# Antibody variants against a DUF1311 domain-containing protein

The target is a DUF1311 domain-containing protein from Campylobacterota.

Target sequence (possibly a single domain): MKKFLLLAIVSLAFADMKTSQIVAIDAIIQTYKSRLACLENNEANFCIDKFPLDQRSDTLAKTFAMSFPKAFYASKLQRDIKILEKQKLCFGRAVSEIEAKKCFNQF

Starting antibody Fv, with VH and VL each numbered sequentially: VH: QVQLQQSGPEDVKPGASVKISCKASGYSIDDEFTLWNWVKQSPGKGLEWLAHIDDDGITYYNPSLKSRATLTVDKSSSTVYLELRSLTSEDSSVYYCARYSHSPDGVYIAYWGQGTTVTVSS VL: DIVMTQTPSSLPVSLGDQASISCRSSQSLLYSNGNNYLEWYLQKPGQSPKLLIYKVSNRLSGVPDRFSGSGSGTDFTLKISRVEAEDLGIYYCFQDGFLRGTFGAGTKLELK

Nothing here is measured experimentally; structures and binding effects alike are computational predictions.

## VH V107L

What's VH V107L likely to do to binding?

Prediction: Likely diminish it sharply.

VH Val107 in CDR-H3 sits against target Phe68, Pro69 and Phe72. Leucine reaches the same residues, but contacts shift elsewhere: VH Thr59 gains a backbone hydrogen bond to target Gln78, while the losses include VH His102 against target Phe68. The longer side chain may crowd a snug site. The starting design remains the incumbent, the best so far and the basis for each new variant.

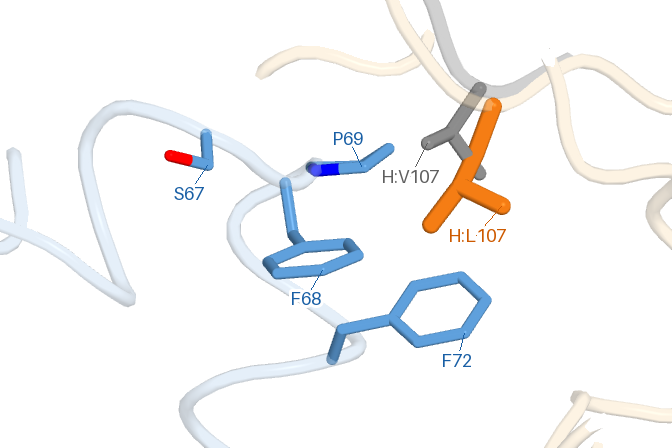
VH V107L near target Phe68, Pro69 and Phe72, with the old side chain gray, the new one orange and target residues blue. Each close-up shows one of several predicted models, with close polar atoms joined by dashes; the text goes by what most predictions agree on, which may be fewer bonds.

## VL L99Q

Does VL L99Q reduce binding to the target?

Prediction: Yes, it reduces it greatly.

VL Leu99 in CDR-L3 rests against target Leu39, Glu40 and Lys70. With glutamine, the complex cannot be modelled reliably. A polar amide is probably a poor match for target Leu39 and the hydrocarbon portions of the charged side chains nearby. Leucine stays.

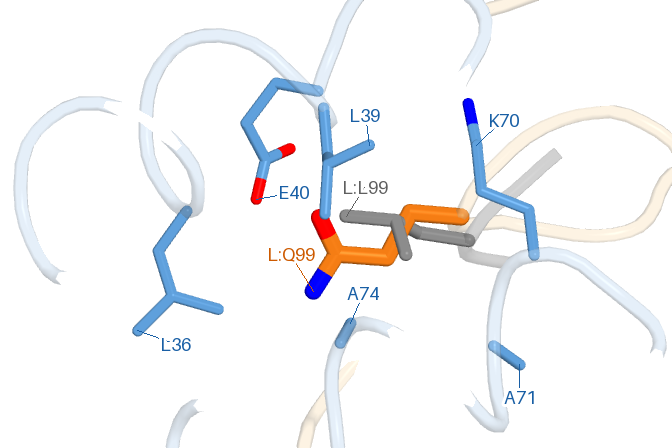
VL L99Q with target residues including Leu39, Glu40 and Lys70.

## VH D55N/Y60W

How would VH D55N/Y60W change the interaction with the target?

Prediction: It would weaken it.

In CDR-H2, VH Asp55 only grazes target Arg79, and asparagine makes no lasting contact. VH Tyr60 hydrogen-bonds to target Glu40, whereas tryptophan lies against target Leu36 and Gln78. The lost negative charge or the bulkier ring could be responsible, but this variant cannot separate them. Neither change is kept.

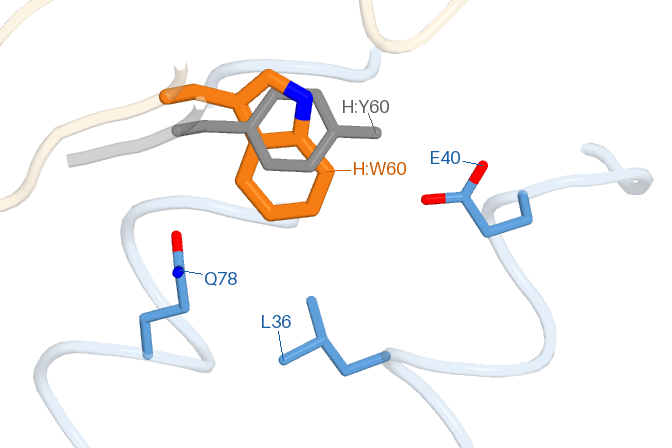
VH Y60W with target Leu36, Glu40 and Gln78.

## VH L35N

What's VH L35N likely to do to binding?

Prediction: Likely diminish it severely.

VH Leu35 in CDR-H1 covers target Ala71 and Phe72. The asparagine variant has no dependable docked structure. Its amide would probably give up water without finding hydrogen-bond partners on this nonpolar patch. The incumbent stands.

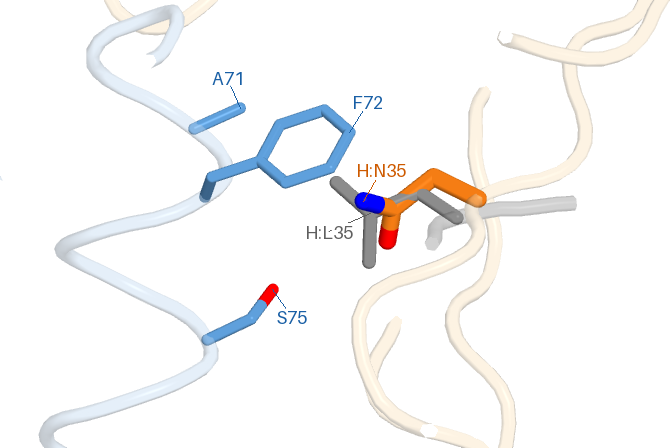
VH L35N with target Ala71, Phe72 and Ser75.

## VH I58Y

Does VH I58Y reduce binding to the target?

Prediction: Yes, by a wide margin.

VH Ile58 in CDR-H2 lies along target Gln78 and Arg79. Tyrosine keeps these contacts and extends to target Lys82, while VL Asp96 loses touch with target Pro69. The contacts do not readily explain so large a drop, though the ring may nudge the antibody out of position. Isoleucine is retained.

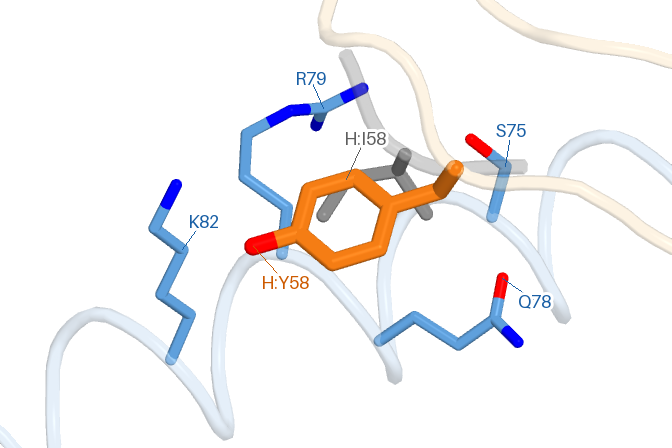
VH I58Y with target Gln78, Arg79 and Lys82.

## VH Y60F

How would VH Y60F change the interaction with the target?

Prediction: It likely wouldn't change it.

Removing the hydroxyl from VH Tyr60 ends its hydrogen bond to target Glu40, and phenylalanine finds no stable contact. That bond seems to contribute little, perhaps because water can replace it. The change is not adopted.

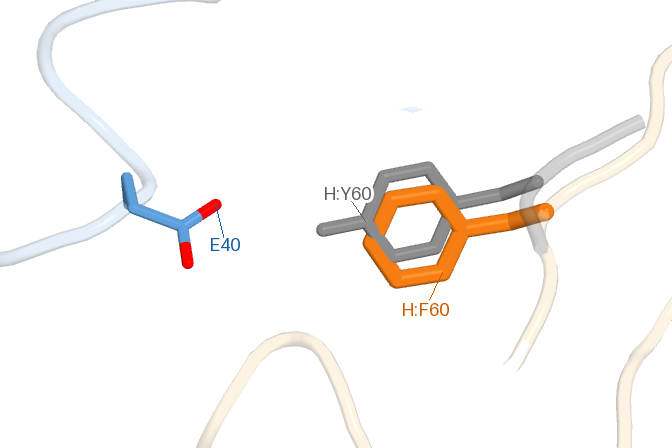
VH Y60F with target Glu40.

## VL L99T

What's VL L99T likely to do to binding?

Prediction: Likely diminish it greatly.

Threonine trades leucine's packing against target Leu39, Glu40 and Lys70 for a hydrogen bond to the Leu39 backbone. Neighbouring VL Gly97 and Phe98 gain contacts, while VL Asp96 leaves target Pro69. Together with the glutamine variant, this suggests that the site needs nonpolar bulk more than a polar group. Leucine again stays.

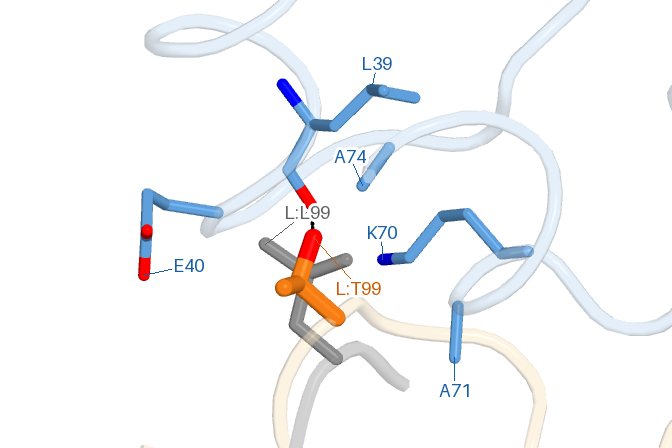
VL L99T with target residues including Leu39, Glu40 and Lys70.

## VH Y100F

Does VH Y100F reduce binding to the target?

Prediction: Yes, it reduces it.

Either ring at this CDR-H3 position presses against target Pro69 and Phe72, and the variant adds a backbone hydrogen bond from VH Thr59 to target Gln78. The hydroxyl appears to matter, but the contacts do not show why. The incumbent keeps tyrosine.

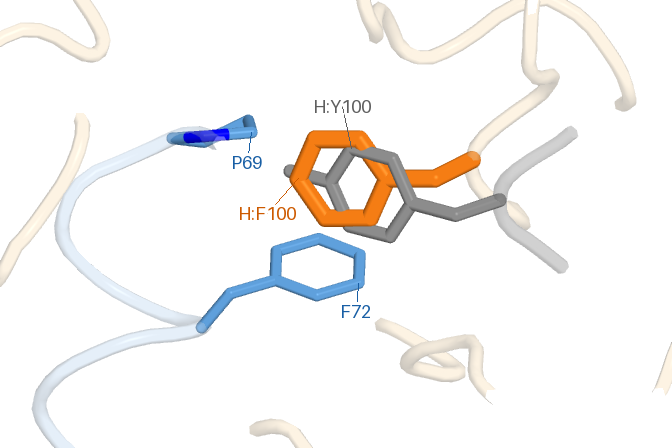
VH Y100F with target Pro69 and Phe72.

## VL S32T

How would VL S32T change the interaction with the target?

Prediction: It would likely leave it much the same.

VL Ser32 in CDR-L1 hydrogen-bonds to target Glu43 through both backbone and side chain. Threonine does likewise and also bonds to target Asn45, amid mixed gains and losses elsewhere in VL. The shared hydroxyl probably makes the residues interchangeable here. Serine remains.

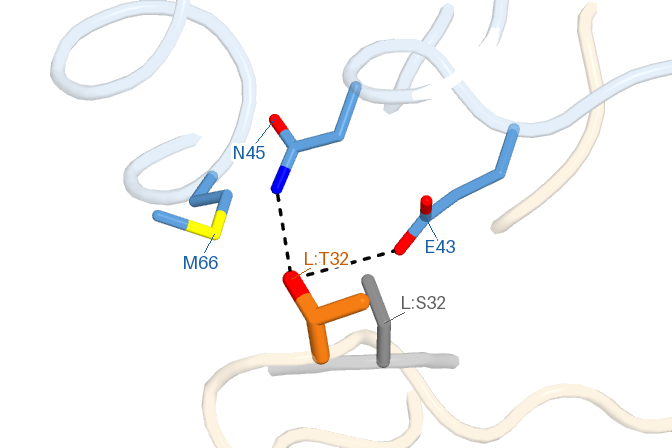
VL S32T with target Glu43, Asn45 and Met66.

## VL F98G

What's VL F98G likely to do to binding?

Prediction: Likely enhance it.

VL Phe98 in CDR-L3 only brushes target Lys70, as does glycine. The gains appear at VL Tyr37, which now hydrogen-bonds to the backbone of target Phe68 and leans on Pro69. Losing a bulky ring, or gaining backbone flexibility, may let the VL loops settle better. This variant becomes the incumbent.

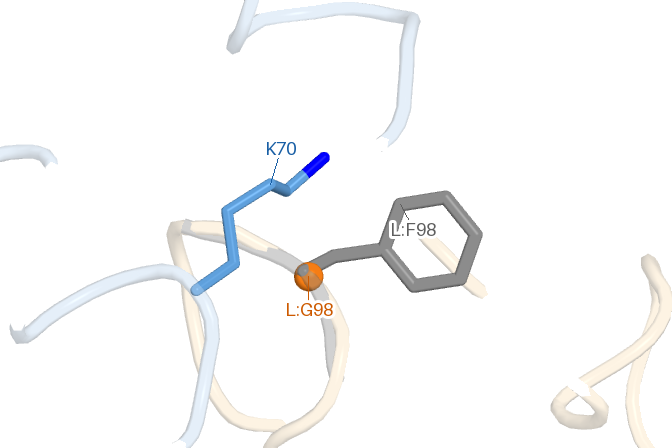
VL F98G with target Lys70.

## VL Y31D

Does VL Y31D reduce binding to the target?

Prediction: No, it increases it.

VL Tyr31 in CDR-L1 lies against target Glu43. Aspartate hardly reaches that residue and puts a like charge near it, normally a drawback. Along the loop, however, VL Asn33 gains a hydrogen bond to target Asn45, and VL Asn35 to the backbone of target Met66. The smaller residue may allow a loop fit that outweighs the repulsion. The change joins VL F98G in the incumbent.

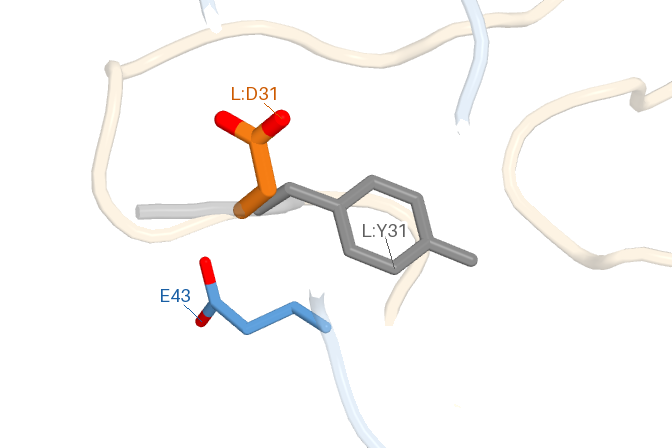
VL Y31D with target Glu43.

## VH H52F/H102Y

How would VH H52F/H102Y change the interaction with the target?

Prediction: It would weaken it.

In CDR-H2, phenylalanine firms up the marginal contact of VH His52 with target Ala71. In CDR-H3, tyrosine keeps the contact of VH His102 with target Phe68 and adds Phe72. Extra packing does not explain the decline; either larger ring might strain its surroundings. Both histidines stay.

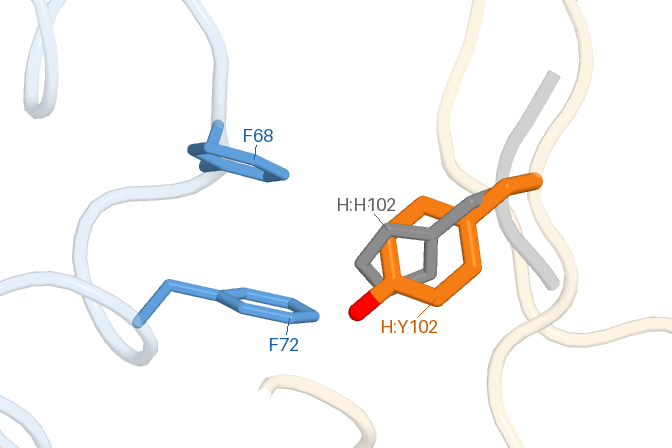
VH H102Y with target Phe68 and Phe72.

## VH L35D/VL S32H

What's VH L35D/VL S32H likely to do to binding?

Prediction: Likely diminish it sharply.

In the incumbent, VH Leu35 meets target Ala71 and Phe72, and VL Ser32 hydrogen-bonds to target Glu43 and Asn45. The variant cannot be placed on the target with confidence. A charge on the nonpolar patch is a plausible cause, given VH L35N, but histidine could also disrupt the serine's bonds. Both changes are dropped.

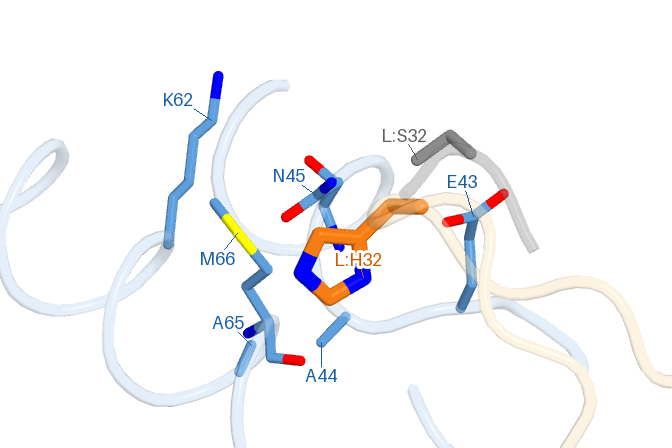
VL S32H overlaid on the incumbent's pose, near target Glu43, Asn45 and Met66.

## VH F33E/VL G101Y

Does VH F33E/VL G101Y reduce binding to the target?

Prediction: No, it increases it.

VH Phe33 in CDR-H1 contacts target Phe64, Phe72 and Arg79. Glutamate still lies against those rings, adds target Phe68 and forms a salt bridge with Arg79. In CDR-L3, VL Gly101 has no consistent contact, whereas tyrosine reaches target Ala71.

Elsewhere, VH Tyr100 regains target Pro69, VH Tyr60 and VL Leu99 let go of target Glu40, and VL Tyr37 loses packing against target Phe68. The charge pairing, the added ring or both may account for the gain. The two changes enter the incumbent together.

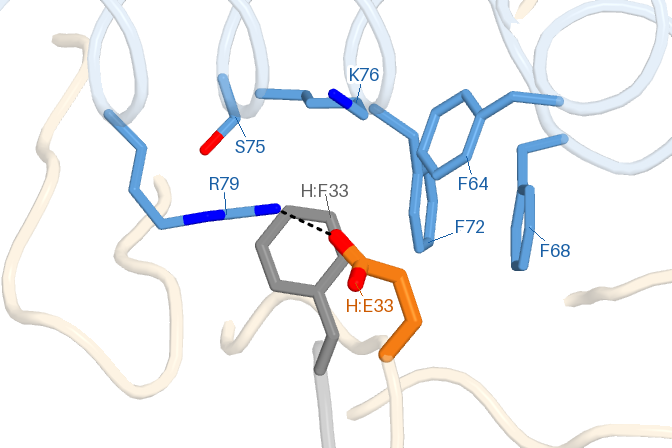
VH F33E with target residues including Phe64, Phe68, Phe72 and Arg79.

## VH T59S

How would VH T59S change the interaction with the target?

Prediction: It likely wouldn't change it.

Threonine and serine at this CDR-H2 position both merely skim target Gln78, so the methyl group seems dispensable, even though VH Tyr100 slips off target Pro69. The incumbent keeps threonine.

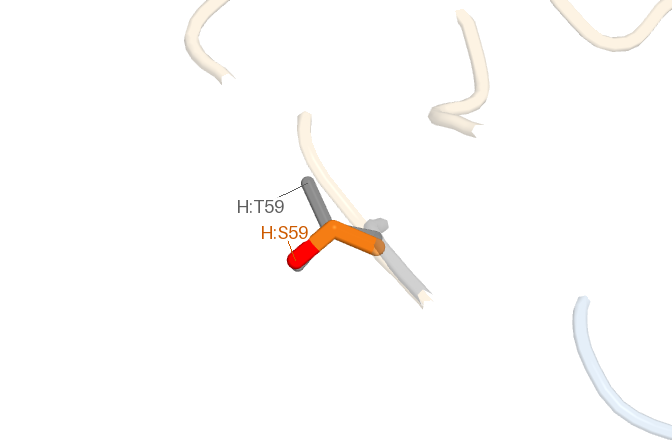
VH T59S, with no target residue near enough to draw.

## VH D56F

What's VH D56F likely to do to binding?

Prediction: Likely little or nothing.

VH Asp56 in CDR-H2 rests against target Arg79 and forms a salt bridge with it. Phenylalanine keeps only the packing, while VH Ile58 gains contact with target Ser75. The bridge may be expendable because VH Glu33 and Asp54 also pair with that arginine. The change is not carried forward.

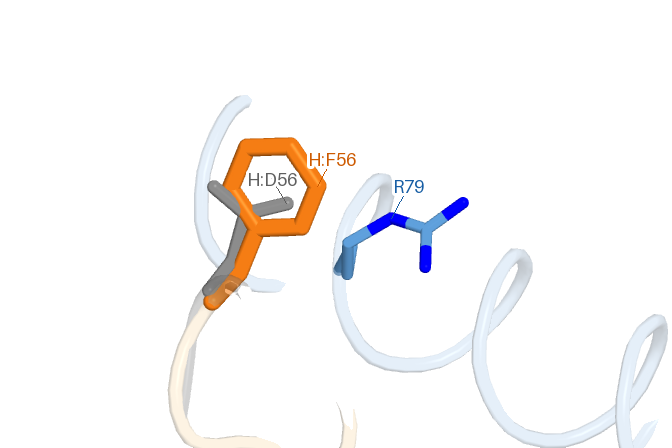
VH D56F with target Arg79.

## The final design

The best design overall combines VH F33E with VL Y31D/F98G/G101Y. It has a confidently modelled interface and is predicted to bind far better than the starting antibody.

Final sequence: VH: QVQLQQSGPEDVKPGASVKISCKASGYSIDDEETLWNWVKQSPGKGLEWLAHIDDDGITYYNPSLKSRATLTVDKSSSTVYLELRSLTSEDSSVYYCARYSHSPDGVYIAYWGQGTTVTVSS VL: DIVMTQTPSSLPVSLGDQASISCRSSQSLLDSNGNNYLEWYLQKPGQSPKLLIYKVSNRLSGVPDRFSGSGSGTDFTLKISRVEAEDLGIYYCFQDGGLRYTFGAGTKLELK

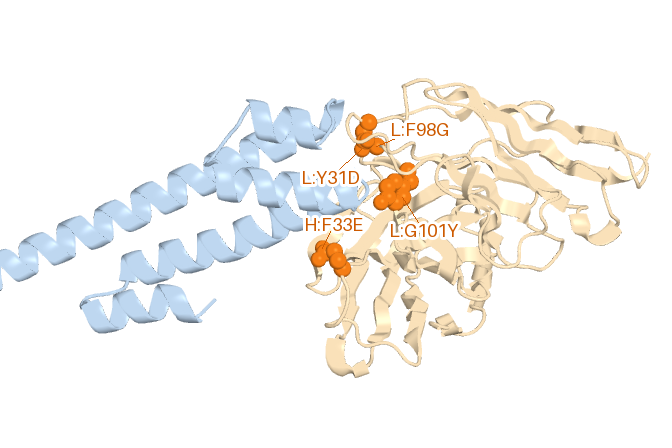
The final complex, with the target pale blue, the antibody pale orange and side chains that differ from the start as orange spheres.

## What does this target want from a binder?

The predictions favor closely fitted nonpolar cover over target Phe68, Pro69, Ala71 and Phe72, supplied by aliphatic VH Leu35 and Val107 and the rings of VH Tyr100 and His102. On the flanks, they favor aliphatic VL Leu99 against target Leu39 and Lys70, and VH Ile58 along target Gln78 and Arg79.

Around that core, the favored design offers acidic side chains to target Arg79, through VH Glu33 and Asp54 and the replaceable Asp56, and pairs VL Arg100 with target Glu40. VH Glu33 is supported only in combination with VL Tyr101, whose ring meets target Ala71. Small residues at VL 31 and 98 are preferred to the original aromatics, apparently helping the polar side chains of CDR-L1 bond to target Asn45 and the backbone of Met66 and Phe68. At VL 32, serine or threonine serves target Glu43 about equally well.

The predictions argue against polar replacements at VH 35 or VL 99, larger side chains at VH 58 or 107, removing the hydroxyl of VH Tyr100, and enlarging VH His52 and His102 together. They favor overall fit above simply adding contacts.